The target is a bacterial DUF2089 domain-containing protein, and the starting design is a 71-residue minibinder that lays two helices against it. All structures and binding outcomes here come from computation, not measurement.

Target: MREDHVNRKTWLDFLGEEDLAFVKRFVLASGSLKEMAKSYGISYPTVRLRLDRLIEKIKVVDDHQIVSPFERIARSQYAEGKIDVQTLKLLLEAHREELENRHETTDRK

Starting design: PNPEDYSDEELLAALEEAAAAHNEVMEREYLEDLEAASPEEYEAIIERFRRYRSIFYLLLGPLIEEALANQ

This is the structural model for those sequences.
């Protein structure tokens, strides 16, 4: 028999050990990315990039925020490092514009 | 100490302490980033600060639930 509390940890279970360790350190540092940069021995911009990619990964699995299949795929590609943030923003903006144009077409009758 | 080695009780206490300090830490780092930035960067820093505050609270809840579920 499956246990319900295991299913409630879906986005935590999606994270690998390195991502989970990063999340714990981030929260325990009260959100200080400058402290995180010292801990990991990397630059502050690199820590910001790491967090931004983690945020996009979490958004892909978050059931409380329903996003279109296109947005889900685009965010996943950014989280995997296959596109940069400028490309992600461009694609999402273009997608939202297309959705707004469809509203004008589908509201007839 | 290494957070990966915390007991559930230690983790819960540390999370509560970290949450209490969060506003002061974020405000300090926000002002430091603004002082180091050019005017072209201000809007991006403001948006980034809002996003990082939001993600902190998003992550805090599940970690607390995990620590409580194992007690």
């Amino acid at each position: 028999m499956r246990e319900d509390h295991v299913n409630r940890k879906t986005w935590l279970d999606f994270l690998g050990e390195e991502d989970l360790a990063f999340v714990k350190r981030f929260v325990l540092a009260s959100g200080s990315l400058k402290e995180m940069a010292k801990s990991y021995g990397i630059s502050y911009p690199t820590v910001r990039l790491r967090l931004d990619r983690l945020i996009e990964k979490i958004k892909v699995v978050d059931d409380h925020q329903i996003v279109s299949p296109f947005e889900r795929i685009a965010r996943s590609q950014y989280a995997e490092g296959k596109i940069d943030v400028q490309t992600l923003k461009l694609l999402l903006e273009a997608h939202r514009e297309e959705l707004e144009n469809r509203h004008e077409t589908t509201d007839r009758k | 100490p290494n957070p990966e080695d915390y007991s559930d009780e230690e983790l819960l206490a540390a999370l509560e302490e970290a949450a209490a300090a969060h506003n002061e830490v974020m405000e300090r780092e926000y002002l430091e980033d603004l002082e180091a930035a050019s005017p072209e960067e201000y809007e991006a820093i403001i948006e980034r600060f809002r996003r990082y505050r939001s993600i902190f609270y998003l992550l805090l809840g599940p970690l607390i639930e995990e620590a409580l579920a194992n007690q």

The binder's first helix runs past target L28 and the S30–S32 loop toward K34 and Y44. Its second covers a hydrophobic surface that includes target W11, V23, F26, V27 and I55. Edits always refer to binder positions, and the starting design is the first running best.

Round 1: what does E29M+L60M do?

Prediction: the variant is far less likely to bind, by the model, and has no reliable placement. Binder E29 hydrogen-bonds to target S32 and the backbone of L33, which methionine is poorly equipped to do. Binder L60 only grazes target V27, making position 29 the likelier cause.

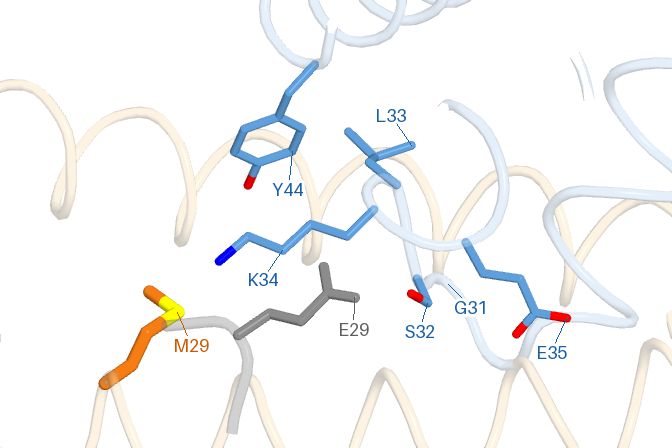
E29M superimposed near target S32, L33 and K34, with the old side chain gray, the new one orange and target residues blue. Only one of the repeated predictions is pictured each time, with dashes for its possible hydrogen bonds; the discussion ignores those that don't recur across predictions.

Round 2: how does M26S+E29T fare?

Prediction: predicted affinity decreases sharply, and no dependable pose emerges. Serine offers less surface than binder M26 for covering target G31. Threonine can hydrogen-bond but may be too short to stand in for binder E29.

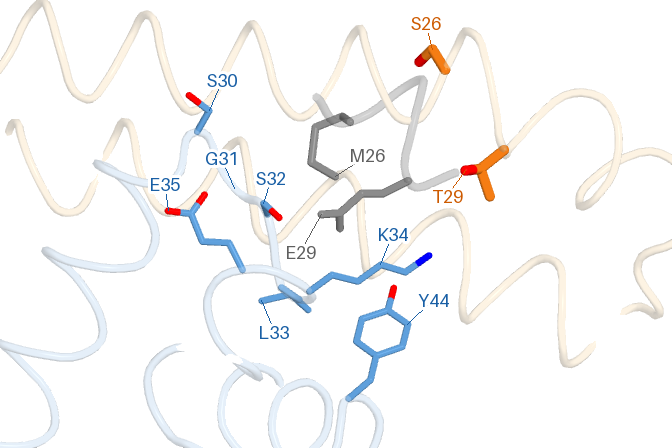
M26S+E29T superimposed near target G31, S32 and L33.

Round 3: what follows from E32D+L58Y?

Prediction: predicted affinity is essentially unchanged, so neither edit is kept. Binder D32 preserves the salt bridge to target K34. Binder Y58 rests against target W11 and I58, which leucine merely brushes, and hydrogen-bonds to D62, without a net benefit.

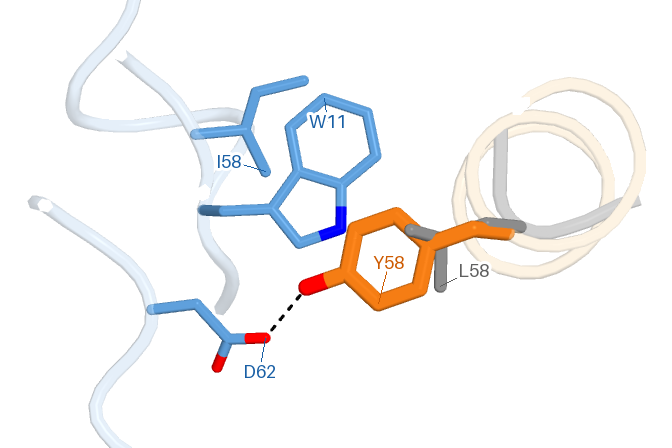
L58Y beside target W11, I58 and D62.

Round 4: what about Y52E+F56M?

Prediction: the variant is predicted to bind much more weakly, and its placement is uncertain. Binder Y52 lies against target L33, R48, L51 and I55 and hydrogen-bonds to D52, while binder F56 covers target F26, V27, S30 and G31. A carboxylate near those hydrophobic groups and target D52 may be costly, as may losing the phenylalanine ring.

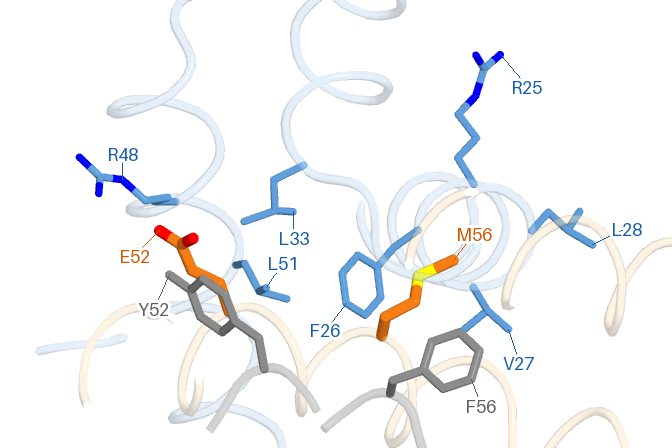
Y52E+F56M superimposed near target F26, V27, L33 and L51.

Round 5: what happens with E29A+F56H?

Prediction: binding is much less likely, by the model, which settles on no pose. Alanine cannot make the hydrogen bonds of binder E29, and histidine brings a polar ring toward target F26 and V27. Either could be responsible.

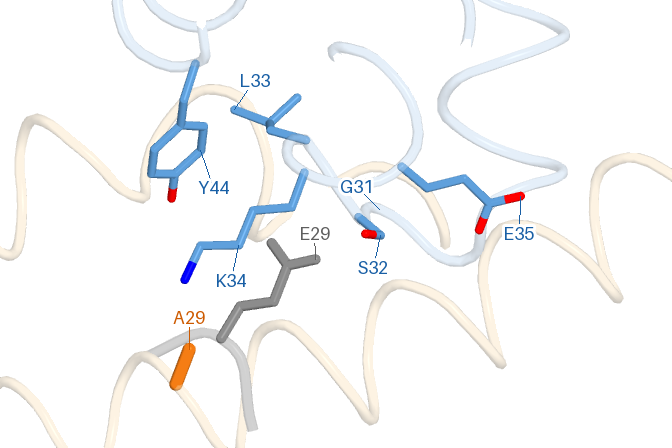
E29A superimposed near target S32, L33 and K34.

Round 6: how does E29Y+L60M compare?

Prediction: predicted affinity decreases steeply, again without a trustworthy pose. Tyrosine's rigid ring may hold its hydroxyl out of register with target S32 and L33. Since L60M also appears in round 1, it could contribute to both results.

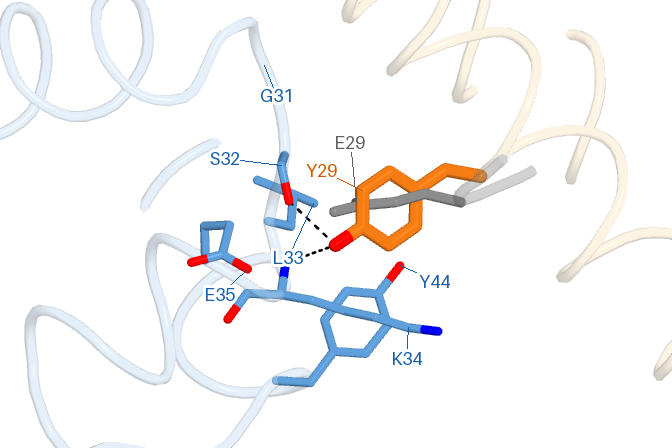
E29Y beside target S32, L33 and K34.

Round 7: what is the effect of A14V+A18L?

Prediction: the variant is predicted to bind far more weakly, with no well-defined arrangement. Binder A14 skims target L28, while binder A18 sits against it and forms a backbone hydrogen bond to target S30. Larger side chains may crowd this close approach.

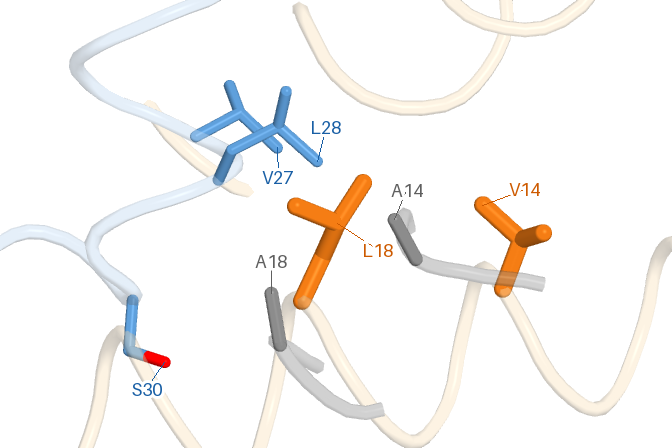
A14V+A18L superimposed near target V27, L28 and S30.

Round 8: where does A21R+P62G lead?

Prediction: predicted affinity increases, and this becomes the running best. Binder position 21 only brushes target S30, before and after. Glycine gives up most of proline's contact with target W11 and L12, while binder E66 comes to rest against L12 and binder Y52 loses packing with target D52. Removing a proline may let the helix settle, but the contacts offer no clear explanation and neither edit is isolated.

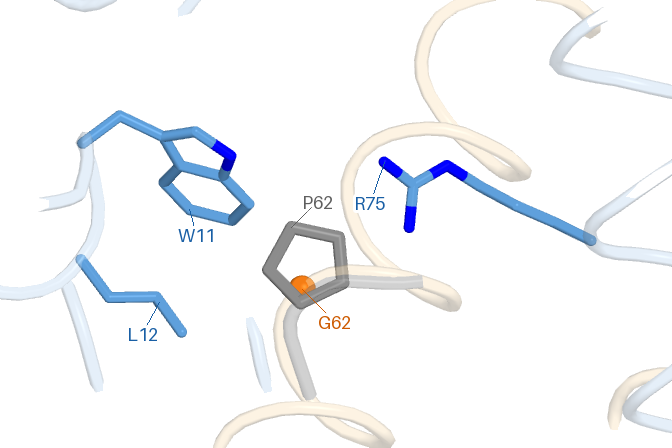
P62G beside target W11, L12 and R75, with the two designs superimposed.

Round 9: what does P3I+R53L do?

Prediction: the variant is about as likely to bind, by the model, and is not kept. Binder I3 retains proline's contact with target L28 but not R25. Binder position 53 has no lasting target contact with either side chain.

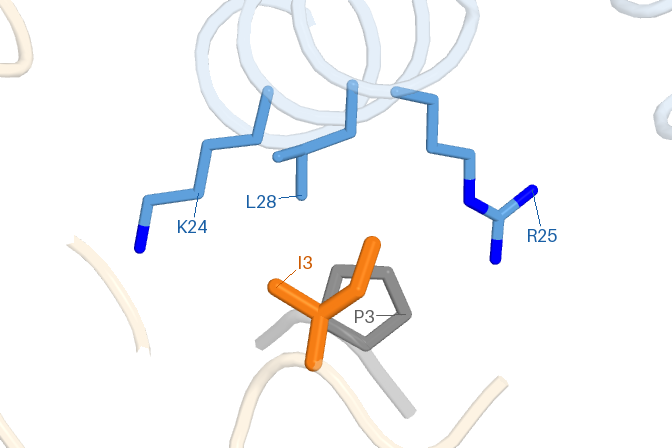
P3I beside target K24, R25 and L28.

Round 10: how does V25Q+I55Y fare?

Prediction: predicted affinity holds level, and the running best stands. Binder Q25 keeps valine's contacts with target S30 and S32 and adds a hydrogen bond to S32. Binder Y55 stays against target I55 and trades F26 for L51, apparently exchanging one hydrophobic contact for another.

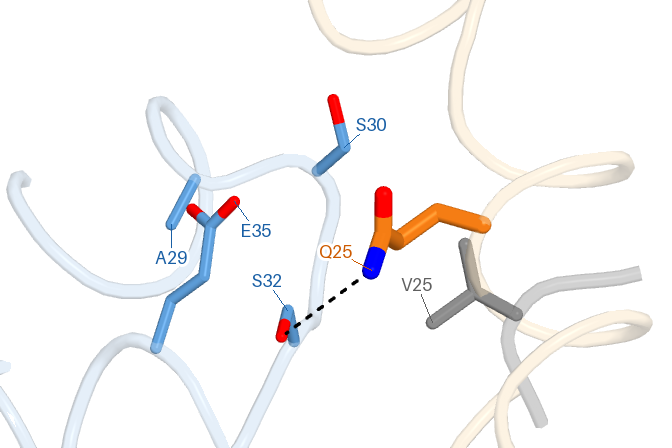
V25Q beside target S30 and S32.

Round 11: what comes of A18G+L68K?

Prediction: the variant is predicted to bind about as tightly and is set aside. Binder G18 keeps the backbone hydrogen bond to target S30 but loses L28, which binder A14 now covers. Binder position 68 remains without a steady contact. Together with round 7, this suggests position 18 suits small residues.

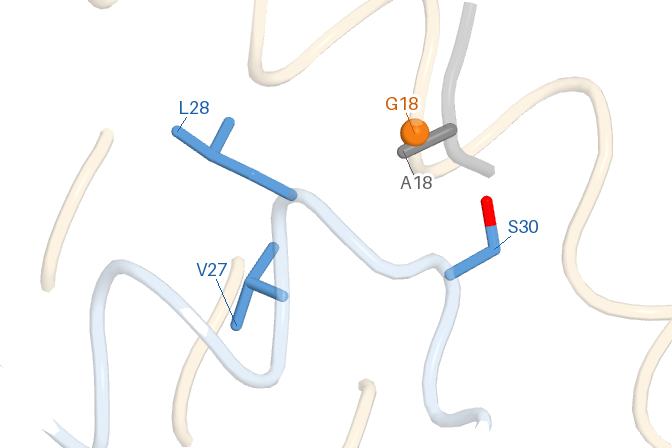
A18G beside target L28 and S30.

Round 12: what about E29V+E32K?

Prediction: predicted affinity decreases greatly, and the binder shifts. The hydrogen bonds to target S32 and L33 and the salt bridge from position 32 to target K34 disappear, and neither new residue holds a contact. Binder M26 and D33 also lose target G31 and Y44, respectively. Valine cannot replace those bonds, and the new lysine may repel target K34.

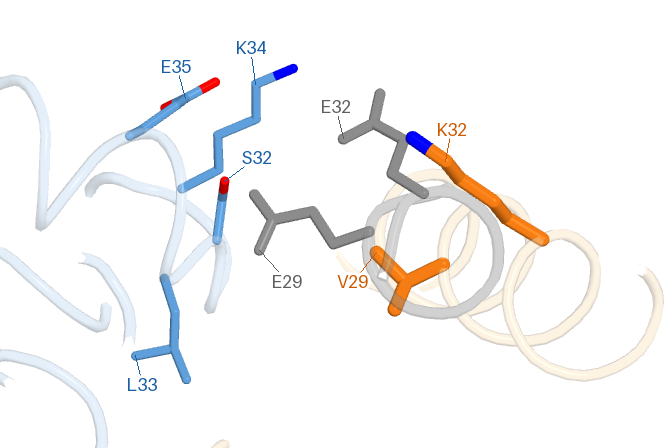
E29V+E32K with target S32, L33 and K34.

Round 13: what follows from E29Q+N70Y?

Prediction: predicted affinity stays about the same, so the edits are dropped. Binder Q29 loses target S32 and K34 but still hydrogen-bonds to the L33 backbone. Binder Y70 picks up target R2, and binder Y52 gains a hydrogen bond to the backbone of target R48. Unless these gains mask a loss, position 29 seems to need glutamate's shape and hydrogen bonding more than its charge.

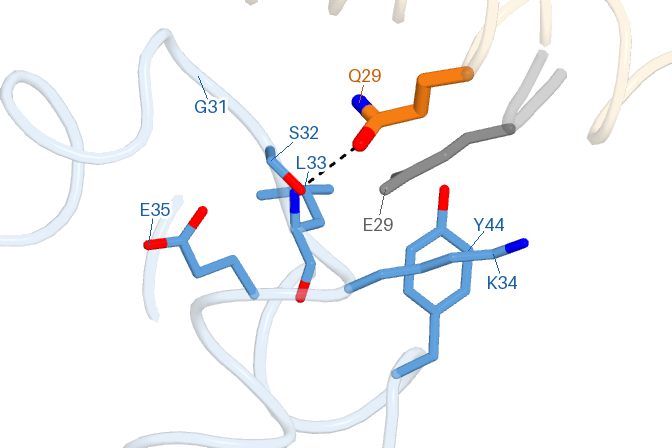
E29Q beside target S32, L33 and K34.

Round 14: what happens with L58K+L59M?

Prediction: the variant is predicted to bind more tightly and becomes the running best. Where leucine makes only glancing contacts, binder K58 lies along target W11 and I58 and forms a salt bridge with D62. Binder M59 keeps target W11, V23 and F26 and adds V27 and L54, though binder I55 loses target F26. Charge pairing and a flexible hydrophobic chain could both help, and their shares cannot be separated.

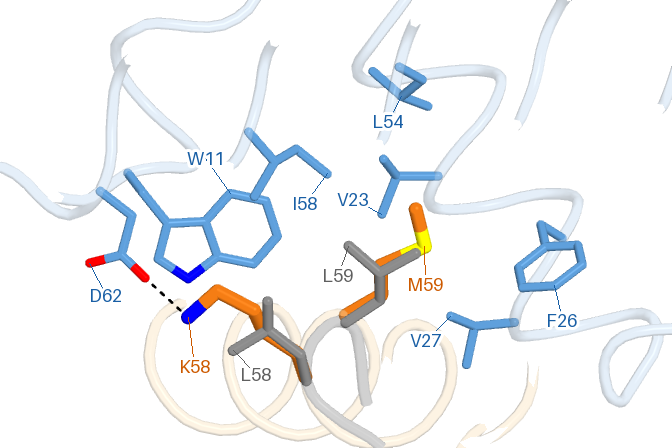
L58K+L59M beside target W11, V27, L54 and D62.

Round 15: how does R51W+A69E compare?

Prediction: predicted affinity decreases, and the running best stays. Binder W51 leans on target I55 and K59 but gives up arginine's salt bridge to D52, the likeliest cost. Binder E69 also loses alanine's faint contact with target H5.

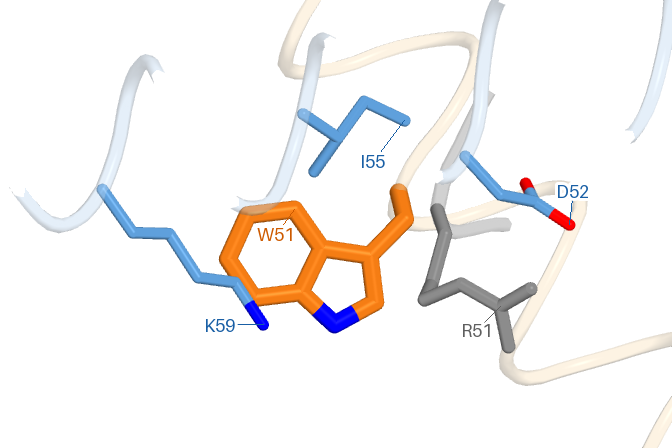
R51W beside target D52, I55 and K59.

Round 16: what does A14N+Y52I do?

Prediction: the variant is roughly as likely to bind, by the model, and is not kept. Binder N14 skims target L28 as alanine does. Binder I52 retains only target L33 among tyrosine's partners, while binder R51 gains a salt bridge to target E56. Losing tyrosine's broad contacts therefore seems insufficient to explain round 4.

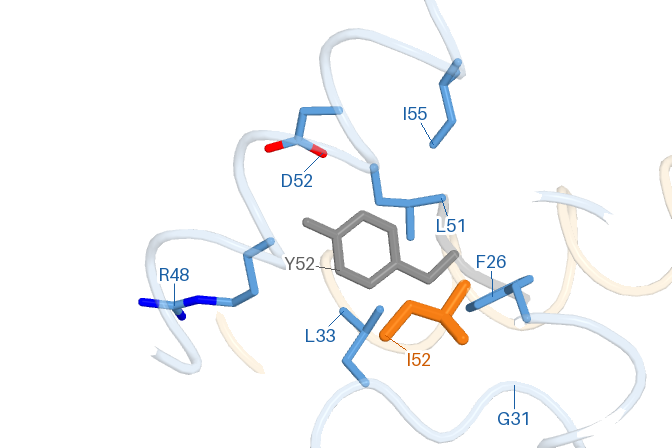
Y52I beside target L33, R48, L51 and D52.

Round 17: what comes of A14M+V25H?

Prediction: the variant is predicted to bind more weakly and is discarded. Binder M14 makes fuller contact with target L28, binder H25 keeps valine's contacts with target S30 and S32, and binder D33 loses packing against target Y44. These small changes do not clearly account for the decline.

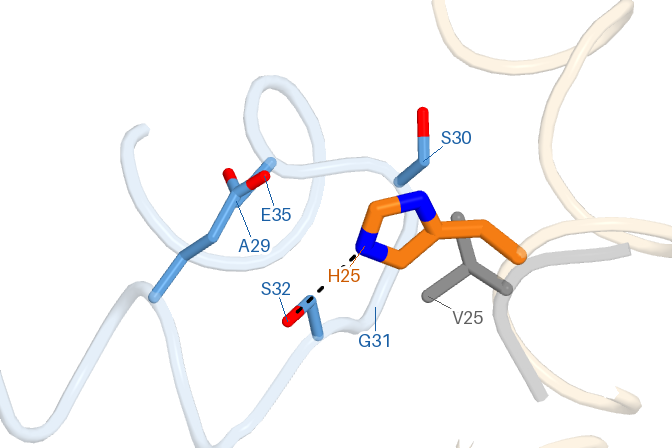
V25H beside target S30 and S32.

Round 18: how does E29K+I55V fare?

Prediction: the variant is far less likely to bind, by the model, and lacks a reliable pose. Lysine cannot accept a hydrogen bond as binder E29 can, and it places positive charge near target K34. Valine may also weaken the contact with target I55.

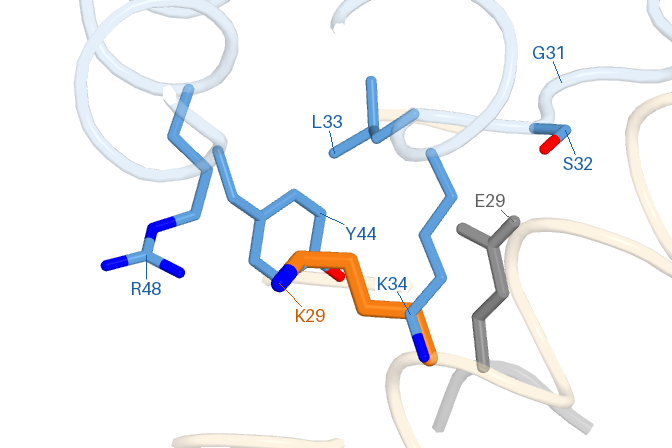
E29K superimposed near target S32, L33 and K34.

The overall best is the round 14 design, carrying A21R+L58K+L59M+P62G. It is predicted to bind more tightly than the starting design, with a confidently modelled interface.

Final design: PNPEDYSDEELLAALEEAAARHNEVMEREYLEDLEAASPEEYEAIIERFRRYRSIFYKMLGGLIEEALANQ

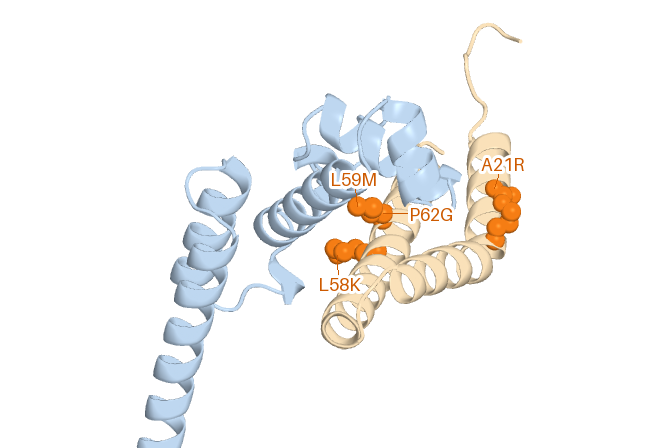
The final complex, with the target pale blue, the binder pale orange and side chains that differ from the start as orange spheres.

On the binder's first helix, the predictions favor glutamate or glutamine at position 29, hydrogen-bonding to the backbone of target L33. They also favor an acid at 32 facing target K34 and a small residue at 18 beside target L28.

On the second helix, they favor arginine at 51 opposite target D52, tyrosine or isoleucine at 52 against target L33, and phenylalanine at 56 over target F26 and V27. Lysine at 58 paired with target D62 is favored together with methionine at 59 in the hydrophobic patch, as is glycine at 62 together with arginine at 21.

The predictions argue against the other replacements tried at binder position 29, positive charge near target K34, bulk at position 18, an acid at 52, and giving up R51 or F56. Because every edit comes with a partner, these preferences remain inferences.